The target is a bacterial PsbP C-terminal domain-containing protein: MKRTIAALLCMMLGTGCATAYSLVEPRRAPIGDLYTVEPQIPWSAAKAGKMELWTVDGPALQAIRFINGLTDGDALFGGRDKEKRPKFRKAMTPTEIMEFVVDSLASSGLQKVEATNLRPEPFGDVPGFRFEMRFVYGGGLEGQGLVVGAVAKEKLYLIMYTGARAHYYAKHEEDVERLVRSVRMQ

The starting binder is a 122-residue nanobody: QVQLVESGGGSAQPGGSLRLSCAVSGSIFFLYSMGWFRQAPGKQRELVARIDSFSGFTNYADSVKGRFTISRDNGWNTVYLQSNSLKPEDSAVYYCNVAWEGSSSLESYDYWGQGTQVTVSS

This is the structural model for those sequences.
């Protein structure tokens, strides 16, 4: 399997110069120990903690973020102001989860974060939810997002797709929609 | 392991320019922020510039506003500091930093490079 997406990475002799990304081939892939998804195109992936990020054009332009099970009291993102970060509560309703996501994005520095069209949507075989977002990046670039997710066994699972509203979000939107529908819980 | 490697330092004349680069290895580039700090002999390390990972919002020390520009590539593997209109006061060791904190409260830490010297003639 030689469909490598890695750019020119390492010119140094004898030193490990590792890409920040690894290849996700367009076949069923695990997301942590929790569920699987089936991408239709290759993605570049990076992992840190309970979050995994996939991108084709670079996360400055578009990215999928997989949240691998937040527990009660967890923040969605890290940050400098730990006391002011929103925290997940296991009893949150979908409306409260949407507000938690919006507040978390605003506290991360995104501007004018708005969510719309919250509705039920299965997450694999678990009852879940879906909503859409608009926002502005720090430099004034308009952004767009899709969030799907569920609470299962008192943990929050999210798939969050974001990108620049002009071109890059739409470029892979259909691939992301198919990916979201492919979720299977393990 | 996460590693940060700075490059692009050296000597400059007053009014000159240098472009610093920080190559990030490992999977931390989507952390909360990436930045540049500096430390002159006998002084405390101070923020120079920072860019937030998700939002792309930038922040600069007052002493460098309008002269220095922080940026990164689309893949967030490299952070740059374009340092224009250099002054002798800008002489210091410059350090790249990325801040990482997962979605869990169990893990939070910062990563630092080894530093690159910038020397501006007086």
């Amino acid at each position: 399997m030689k469909r490598t997406i890695a750019a020119l990475l390492c010119m140094m002799l004898g030193t490990g110069c590792a890409t920040a990304y690894s290849l996700v081939e367009p076949r069923r892939a695990p997301i942590g120990d929790l569920y699987t998804v089936e991408p239709q195109i290759p993605w570049s992936a990076a992992k840190a903690g309970k979050m995994e990020l996939w991108t084709v054009d670079g996360p400055a332009l578009q990215a999928i973020r997989f949240i691998n099970g937040l527990t009660d009291g967890d923040a969605l993102f890290g940050g400098r102001d730990k006391e002011k970060r929103p925290k997940f509560r296991k009893a949150m309703t979908p409306t409260e989860i949407m507000e938690f996501v919006v507040d978390s994005l605003a506290s991360s520095g995104l501007q004018k974060v708005e969510a719309t069209n919250l509705r039920p949507e299965p997450f694999g075989d678990v009852p879940g939810f879906r909503f859409e977002m608009r926002f502005v990046y720090g430099g004034g670039l308009e952004g767009q997002g899709l969030v799907v997710g569920a609470v299962a066994k008192e943990k929050l699972y999210l798939i969050m797709y974001t990108g620049a509203r002009a071109h890059y979000y739409a470029k892979h939107e259909e691939d992301v929609e198919r990916l979201v529908r492919s979720v299977r819980m393990q | 392991q996460v590693q940060l490697v700075e490059s692009g330092g050296g000597s400059a004349q007053p009014g000159g320019s240098l472009r610093l680069s920080c190559a990030v290895s490992g999977s931390i580039f989507f952390l909360y922020s990436m930045g540049w700090f500096r430390q002159a002999p006998g002084k405390q390390r101070e923020l120079v510039a920072r860019i937030d990972s998700f939002s792309g919002f930038t922040n600069y020390a007052d002493s460098v506003k309008g002269r220095f520009t922080i940026s990164r590539d689309n893949g967030w593997n490299t952070v740059y500091l374009q340092s224009n209109s250099l002054k002798p006061e800008d002489s210091a060791v410059y350090y790249c930093n990325v801040a990482w904190e997962g979605s869990s409260s169990l893990e939070s830490y910062d990563y630092w490079g080894q530093g690159t010297q910038v020397t501006v003639s007086s």

The site combines strand residues such as Ala46, Ala48 and Leu53, a largely hydrophobic patch around Phe77, Leu105 and Leu110, and a basic loop carrying Arg80, Lys82 and Arg85. The nanobody initially meets these with CDR1, CDR2 and CDR3, respectively. Numbering is sequential along each chain, not an antibody scheme. All structures and binding outcomes here are computed, not measured.

The first variant is F54Q+E101Q. The binder's Phe54, in CDR2, rests against target Arg65, Phe77, Leu105, Leu110, Met160 and Thr162, while its Glu101, in CDR3, forms a salt bridge with target Lys82. In the prediction, this looks like a far worse binder than the starting design. No reliable binding mode emerges. Losing hydrophobic burial or the charge pair could each be responsible.

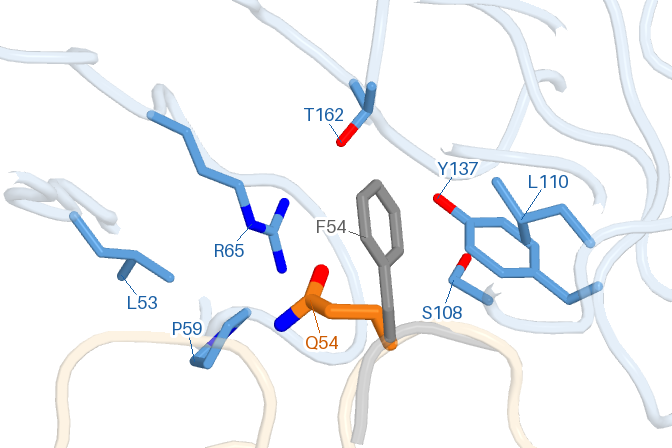
F54Q overlaid on the earlier pose near target Arg65, Leu110 and Thr162, with the old side chain gray, the new one orange and target residues blue. These views use one predicted model apiece and draw its polar contacts as dashes; the text follows the consensus of the predictions, so the two can differ.

Next is S55H+S103P. Ser55 in CDR2 lies against target Gly109 and Leu110 and shares a backbone hydrogen bond with Gly138. Ser103 in CDR3 only grazes target Lys50, Leu70, Asp74 and Ala75. Introduced together, the changes are a large predicted setback, and the binder cannot be placed with confidence. Histidine may crowd a close approach, or proline may distort CDR3.

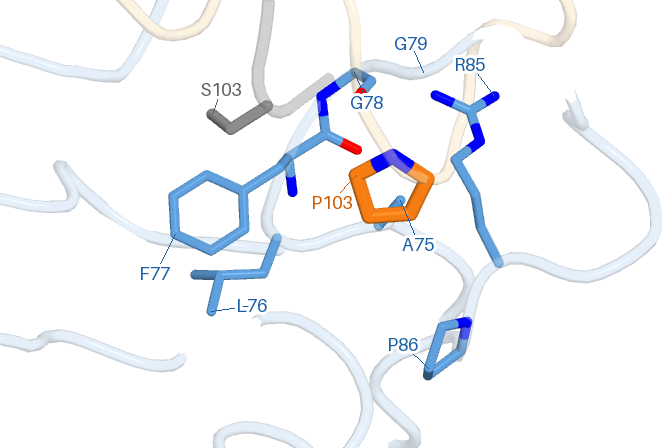
S103P overlaid on the earlier pose, beside target Ala75, Leu76 and Phe77.

F30L+W100G replaces two aromatics: CDR1's Phe30, which covers target Ala46, Lys47, Ala48 and Leu53, and CDR3's Trp100, which also meets Ala48. The pair is predicted to benefit binding, and both changes are carried forward. Leu30 holds on to target Ala46 and Leu53, Gly100 skims Gly79 and Arg80, and framework Asn74 lets go of target Ala60 and Leu61. Less bulk may help the loops settle, though neither change can be credited alone.

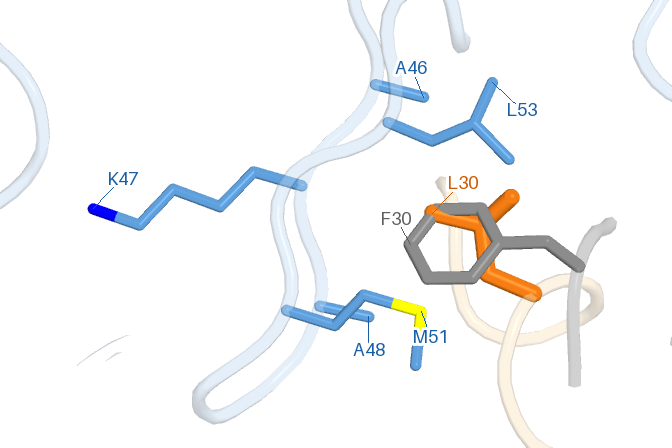
F30L beside target Ala46, Lys47, Ala48 and Leu53.

S105T alters a CDR3 serine whose backbone hydrogen-bonds to target Lys82. According to the prediction, it binds worse than the best design so far. The binder shifts, bringing Thr105 against target Lys50 and Leu70. Its neighbors gain contacts, but binder Ser103 loses a backbone hydrogen bond it now makes with target Ala75. The branched side chain may favor a less suitable loop arrangement.

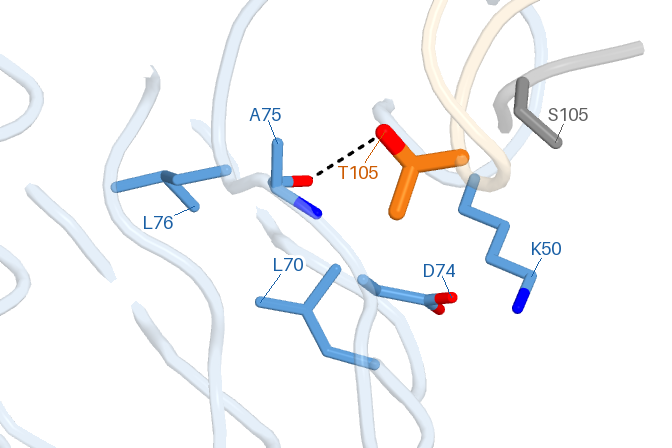
S105T near target Lys50, Leu70 and Asp74, with the old binder overlaid on the new pose.

S103Q changes the serine that makes that bond to target Ala75. The modelled variant looks like a far better binder than the best design so far, and it is kept. Gln103 preserves the bond, lies against target Lys50, Ala75 and Phe77, and hydrogen-bonds through its side chain to the backbones of Lys50 and Leu76. Framework Asn74 also gains a bond to the backbone of target Asp57. Glutamine probably suits this spot because its amide reaches main-chain groups too distant for serine.

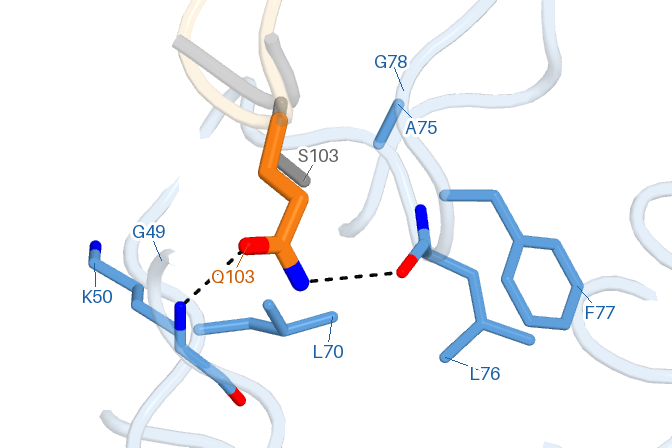
S103Q among target Lys50, Ala75, Leu76 and Phe77.

F29Y+D52S changes CDR1's Phe29, which sits on target Ala20 and Tyr21, and CDR2's Asp52, which pairs with target Arg80. The computed result is a major setback. In a shifted pose, Tyr29 moves to target Ala48 and Ser52 bonds to the backbone of target Ser108, while binder Ser27 and Leu30 lose contacts along the target's Ala46–Lys47 stretch. Either the added ring hydroxyl or the missing charge could drive the rearrangement.

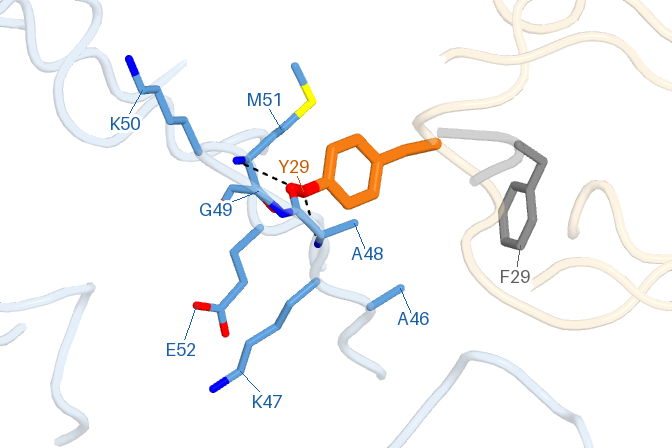
F29Y with target Ala46, Lys47, Ala48 and Gly49.

G102S adds a side chain to a CDR3 glycine whose backbone hydrogen-bonds to target Arg85. It is predicted to be neutral for binding and is not adopted. Ser102 only brushes target Gly78 and Arg85, but binder Ser105 picks up a hydrogen bond to Arg85, which may compensate.

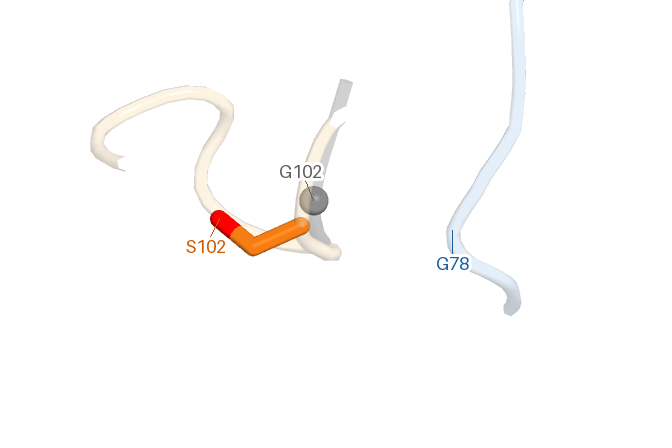
G102S next to target Gly78.

In F54E+G100H, the outgoing Phe54 contacts target Arg65, Phe77, Leu105 and Leu110, and Gly100 lightly touches target Gly79, Arg80 and Asp81. The prediction has this variant binding far worse than the best design so far, with no dependable pose. Burying a carboxylate among hydrophobic residues is probably costly even with Arg65 nearby, and histidine may also disturb CDR3.

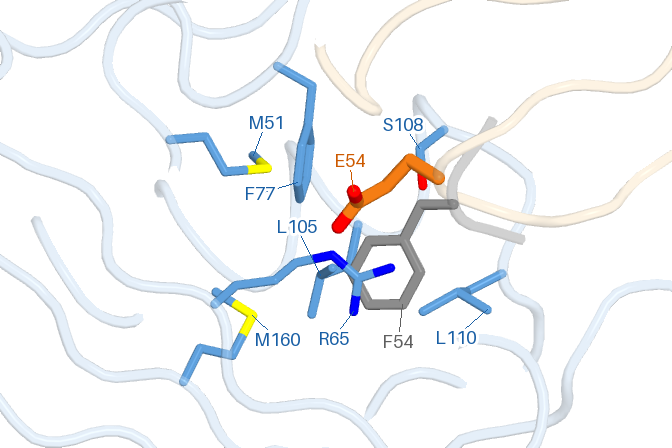
F54E overlaid on the earlier pose, among target Arg65, Phe77, Leu105 and Leu110.

S104R replaces a CDR3 serine in marginal contact with target Asp74. As modelled, it looks like a worse binder than the best design so far. Arg104 ends up near target Lys50, so repulsion is a plausible cause. Further away, binder Phe29, Leu30 and Asn74 lose their respective contacts with target Tyr21, Lys47 and Asp57.

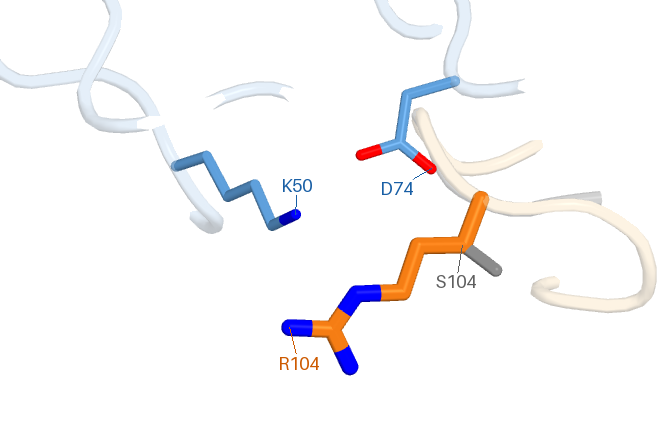
S104R with target Lys50 and Asp74.

F54I changes only the ring that rests on target Arg65, Phe77, Leu105 and Leu110. Introduced into this binder, it is a neutral change for predicted binding, so phenylalanine stays. Ile54 contacts target Phe77 and Ser108, suggesting that a hydrophobic side chain can serve here without being aromatic. Binder Asp52 loses its salt bridge to target Arg80 at no evident net cost.

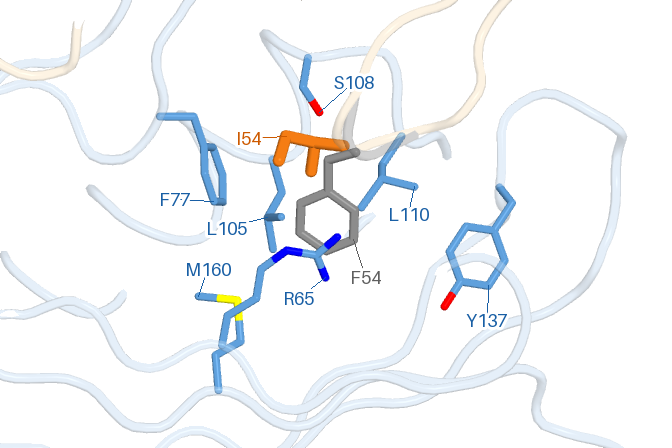
F54I among target Phe77, Leu105, Ser108 and Leu110.

L31R replaces a CDR1 leucine nestled against target Ala48 and Met51. It is predicted to be detrimental to binding. Arg31 makes only glancing contact with target Ala48, Gly49, Gly78 and Gly79. Binder Phe29 leaves target Ala20, the salt bridge to Arg80 breaks, and framework Asn74 switches partners. A long, charged side chain is probably a poor substitute on this nonpolar surface.

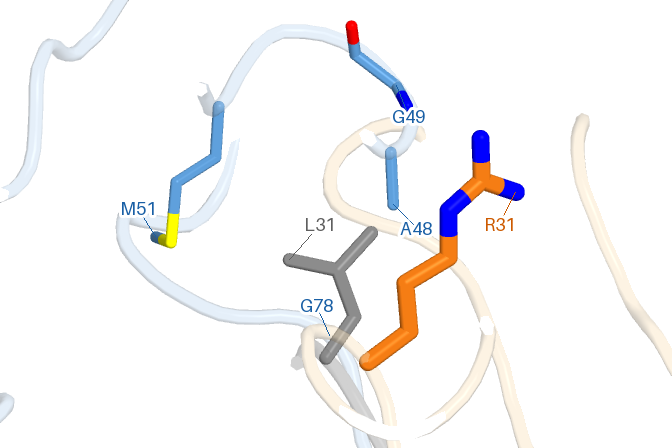
L31R near target Ala48, Gly49, Met51 and Gly78.

S33W+F54H combines a change at CDR1's Ser33, which scarcely reaches target Arg80, with another at Phe54 on the target's hydrophobic patch. According to the prediction, it binds far worse than the best design so far. There is no trustworthy pose to inspect. Histidine may be too polar for the patch, or tryptophan too large for its position.

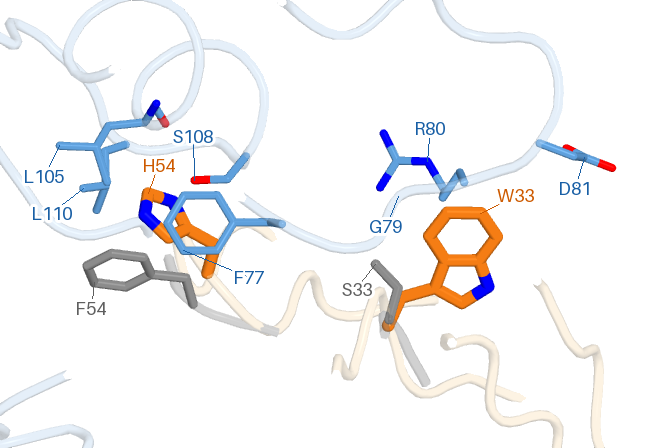
F54H and S33W overlaid on the earlier pose, with target Phe77, Arg80, Leu105 and Leu110.

G100Q changes just the glycine that skirts the target's Gly79–Asp81 stretch. The computed variant looks like a far worse binder than the best design so far. Gln100 merely grazes target Ala48. Despite some gains elsewhere, neighboring Glu101 and Gly102 lose their backbone hydrogen bonds to target Gly79 and Arg85. Glycine's small size or flexibility probably lets CDR3 follow the target loop, which would also fit the earlier gain when tryptophan was removed.

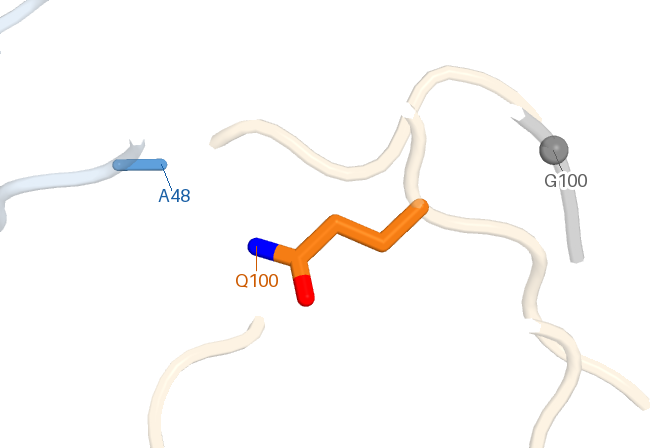
G100Q beside target Ala48, with the old binder overlaid on the new pose.

G102P returns to the glycine whose backbone bonds to target Arg85. This change is a large setback for predicted binding. Pro102 keeps that bond, and although binder Leu31 loses target Met51, the contacts do not explain so large a drop. Since serine is tolerated here, proline's restricted backbone may be the problem.

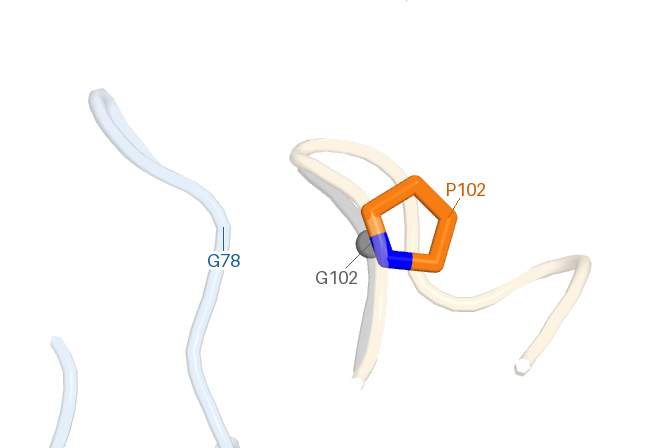
G102P next to target Gly78.

R50E+Q103E alters CDR2's Arg50, which lies against the like-charged target Arg80, and CDR3's Gln103, which bonds to the target backbone at Lys50, Ala75 and Leu76. The pair is predicted to be strongly detrimental. The pose shifts and Glu50 forms a salt bridge with target Arg80, but binder Asp52 loses its own, and Glu103 is left just brushing target Gly49. Unlike glutamine, a charged glutamate side chain cannot donate hydrogen bonds, which may explain the loss, although neither change is tested alone.

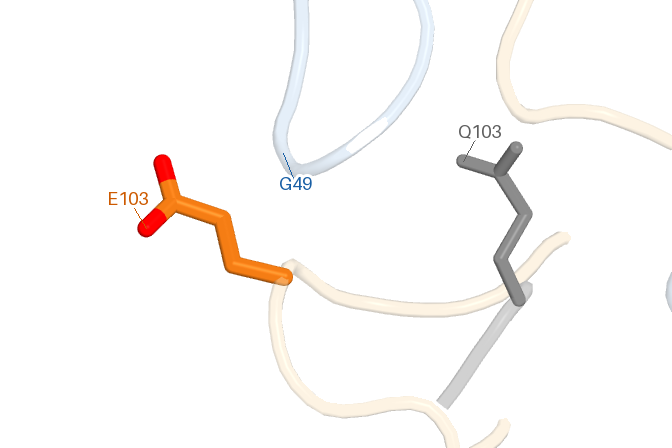
Q103E near target Gly49, with the old binder overlaid on the new pose.

The best design overall is F30L+W100G+S103Q. It is predicted to bind far better than the start, with moderate confidence in the modelled interface. Its sequence is: QVQLVESGGGSAQPGGSLRLSCAVSGSIFLLYSMGWFRQAPGKQRELVARIDSFSGFTNYADSVKGRFTISRDNGWNTVYLQSNSLKPEDSAVYYCNVAGEGQSSLESYDYWGQGTQVTVSS

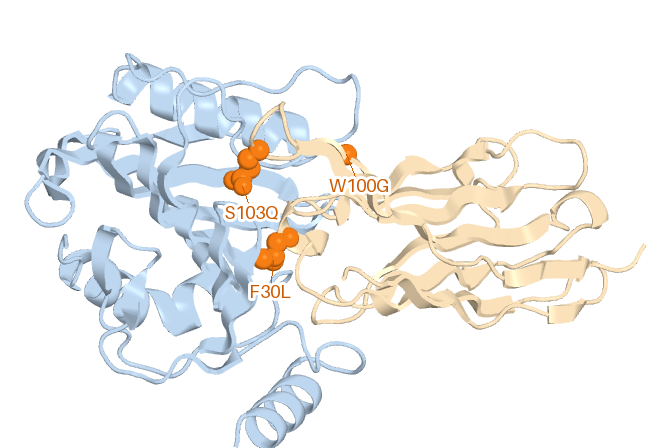
The final complex, with the target pale blue, the binder pale orange and the changed side chains as orange spheres.

Against this target, the predictions favor a hydrophobic side chain at binder position 54, with phenylalanine or isoleucine facing the patch around target Phe77. In CDR1, they favor nonpolar Phe29, Leu30 and Leu31, covering target Ala20, Tyr21 and the strand surface from Ala46 to Leu53. In CDR3, the clearest single gain is Gln103, a neutral amide that reaches the target backbone. Glycine at 100 and glycine or serine at 102 appear to keep that loop alongside the target's basic loop, where binder Glu101 pairs with target Arg85. Binder Ser55, close against target Gly109 and Gly138, and framework Trp76, on target Pro59 and Ala60, also contribute contacts, though their individual importance is untested.

The predictions disfavor arginine at binder positions 31 and 104, glutamine at 100, proline at 102 and threonine at 105. Polar residues at 54 and glutamate at 103 also look worth avoiding, but that evidence comes only from paired changes.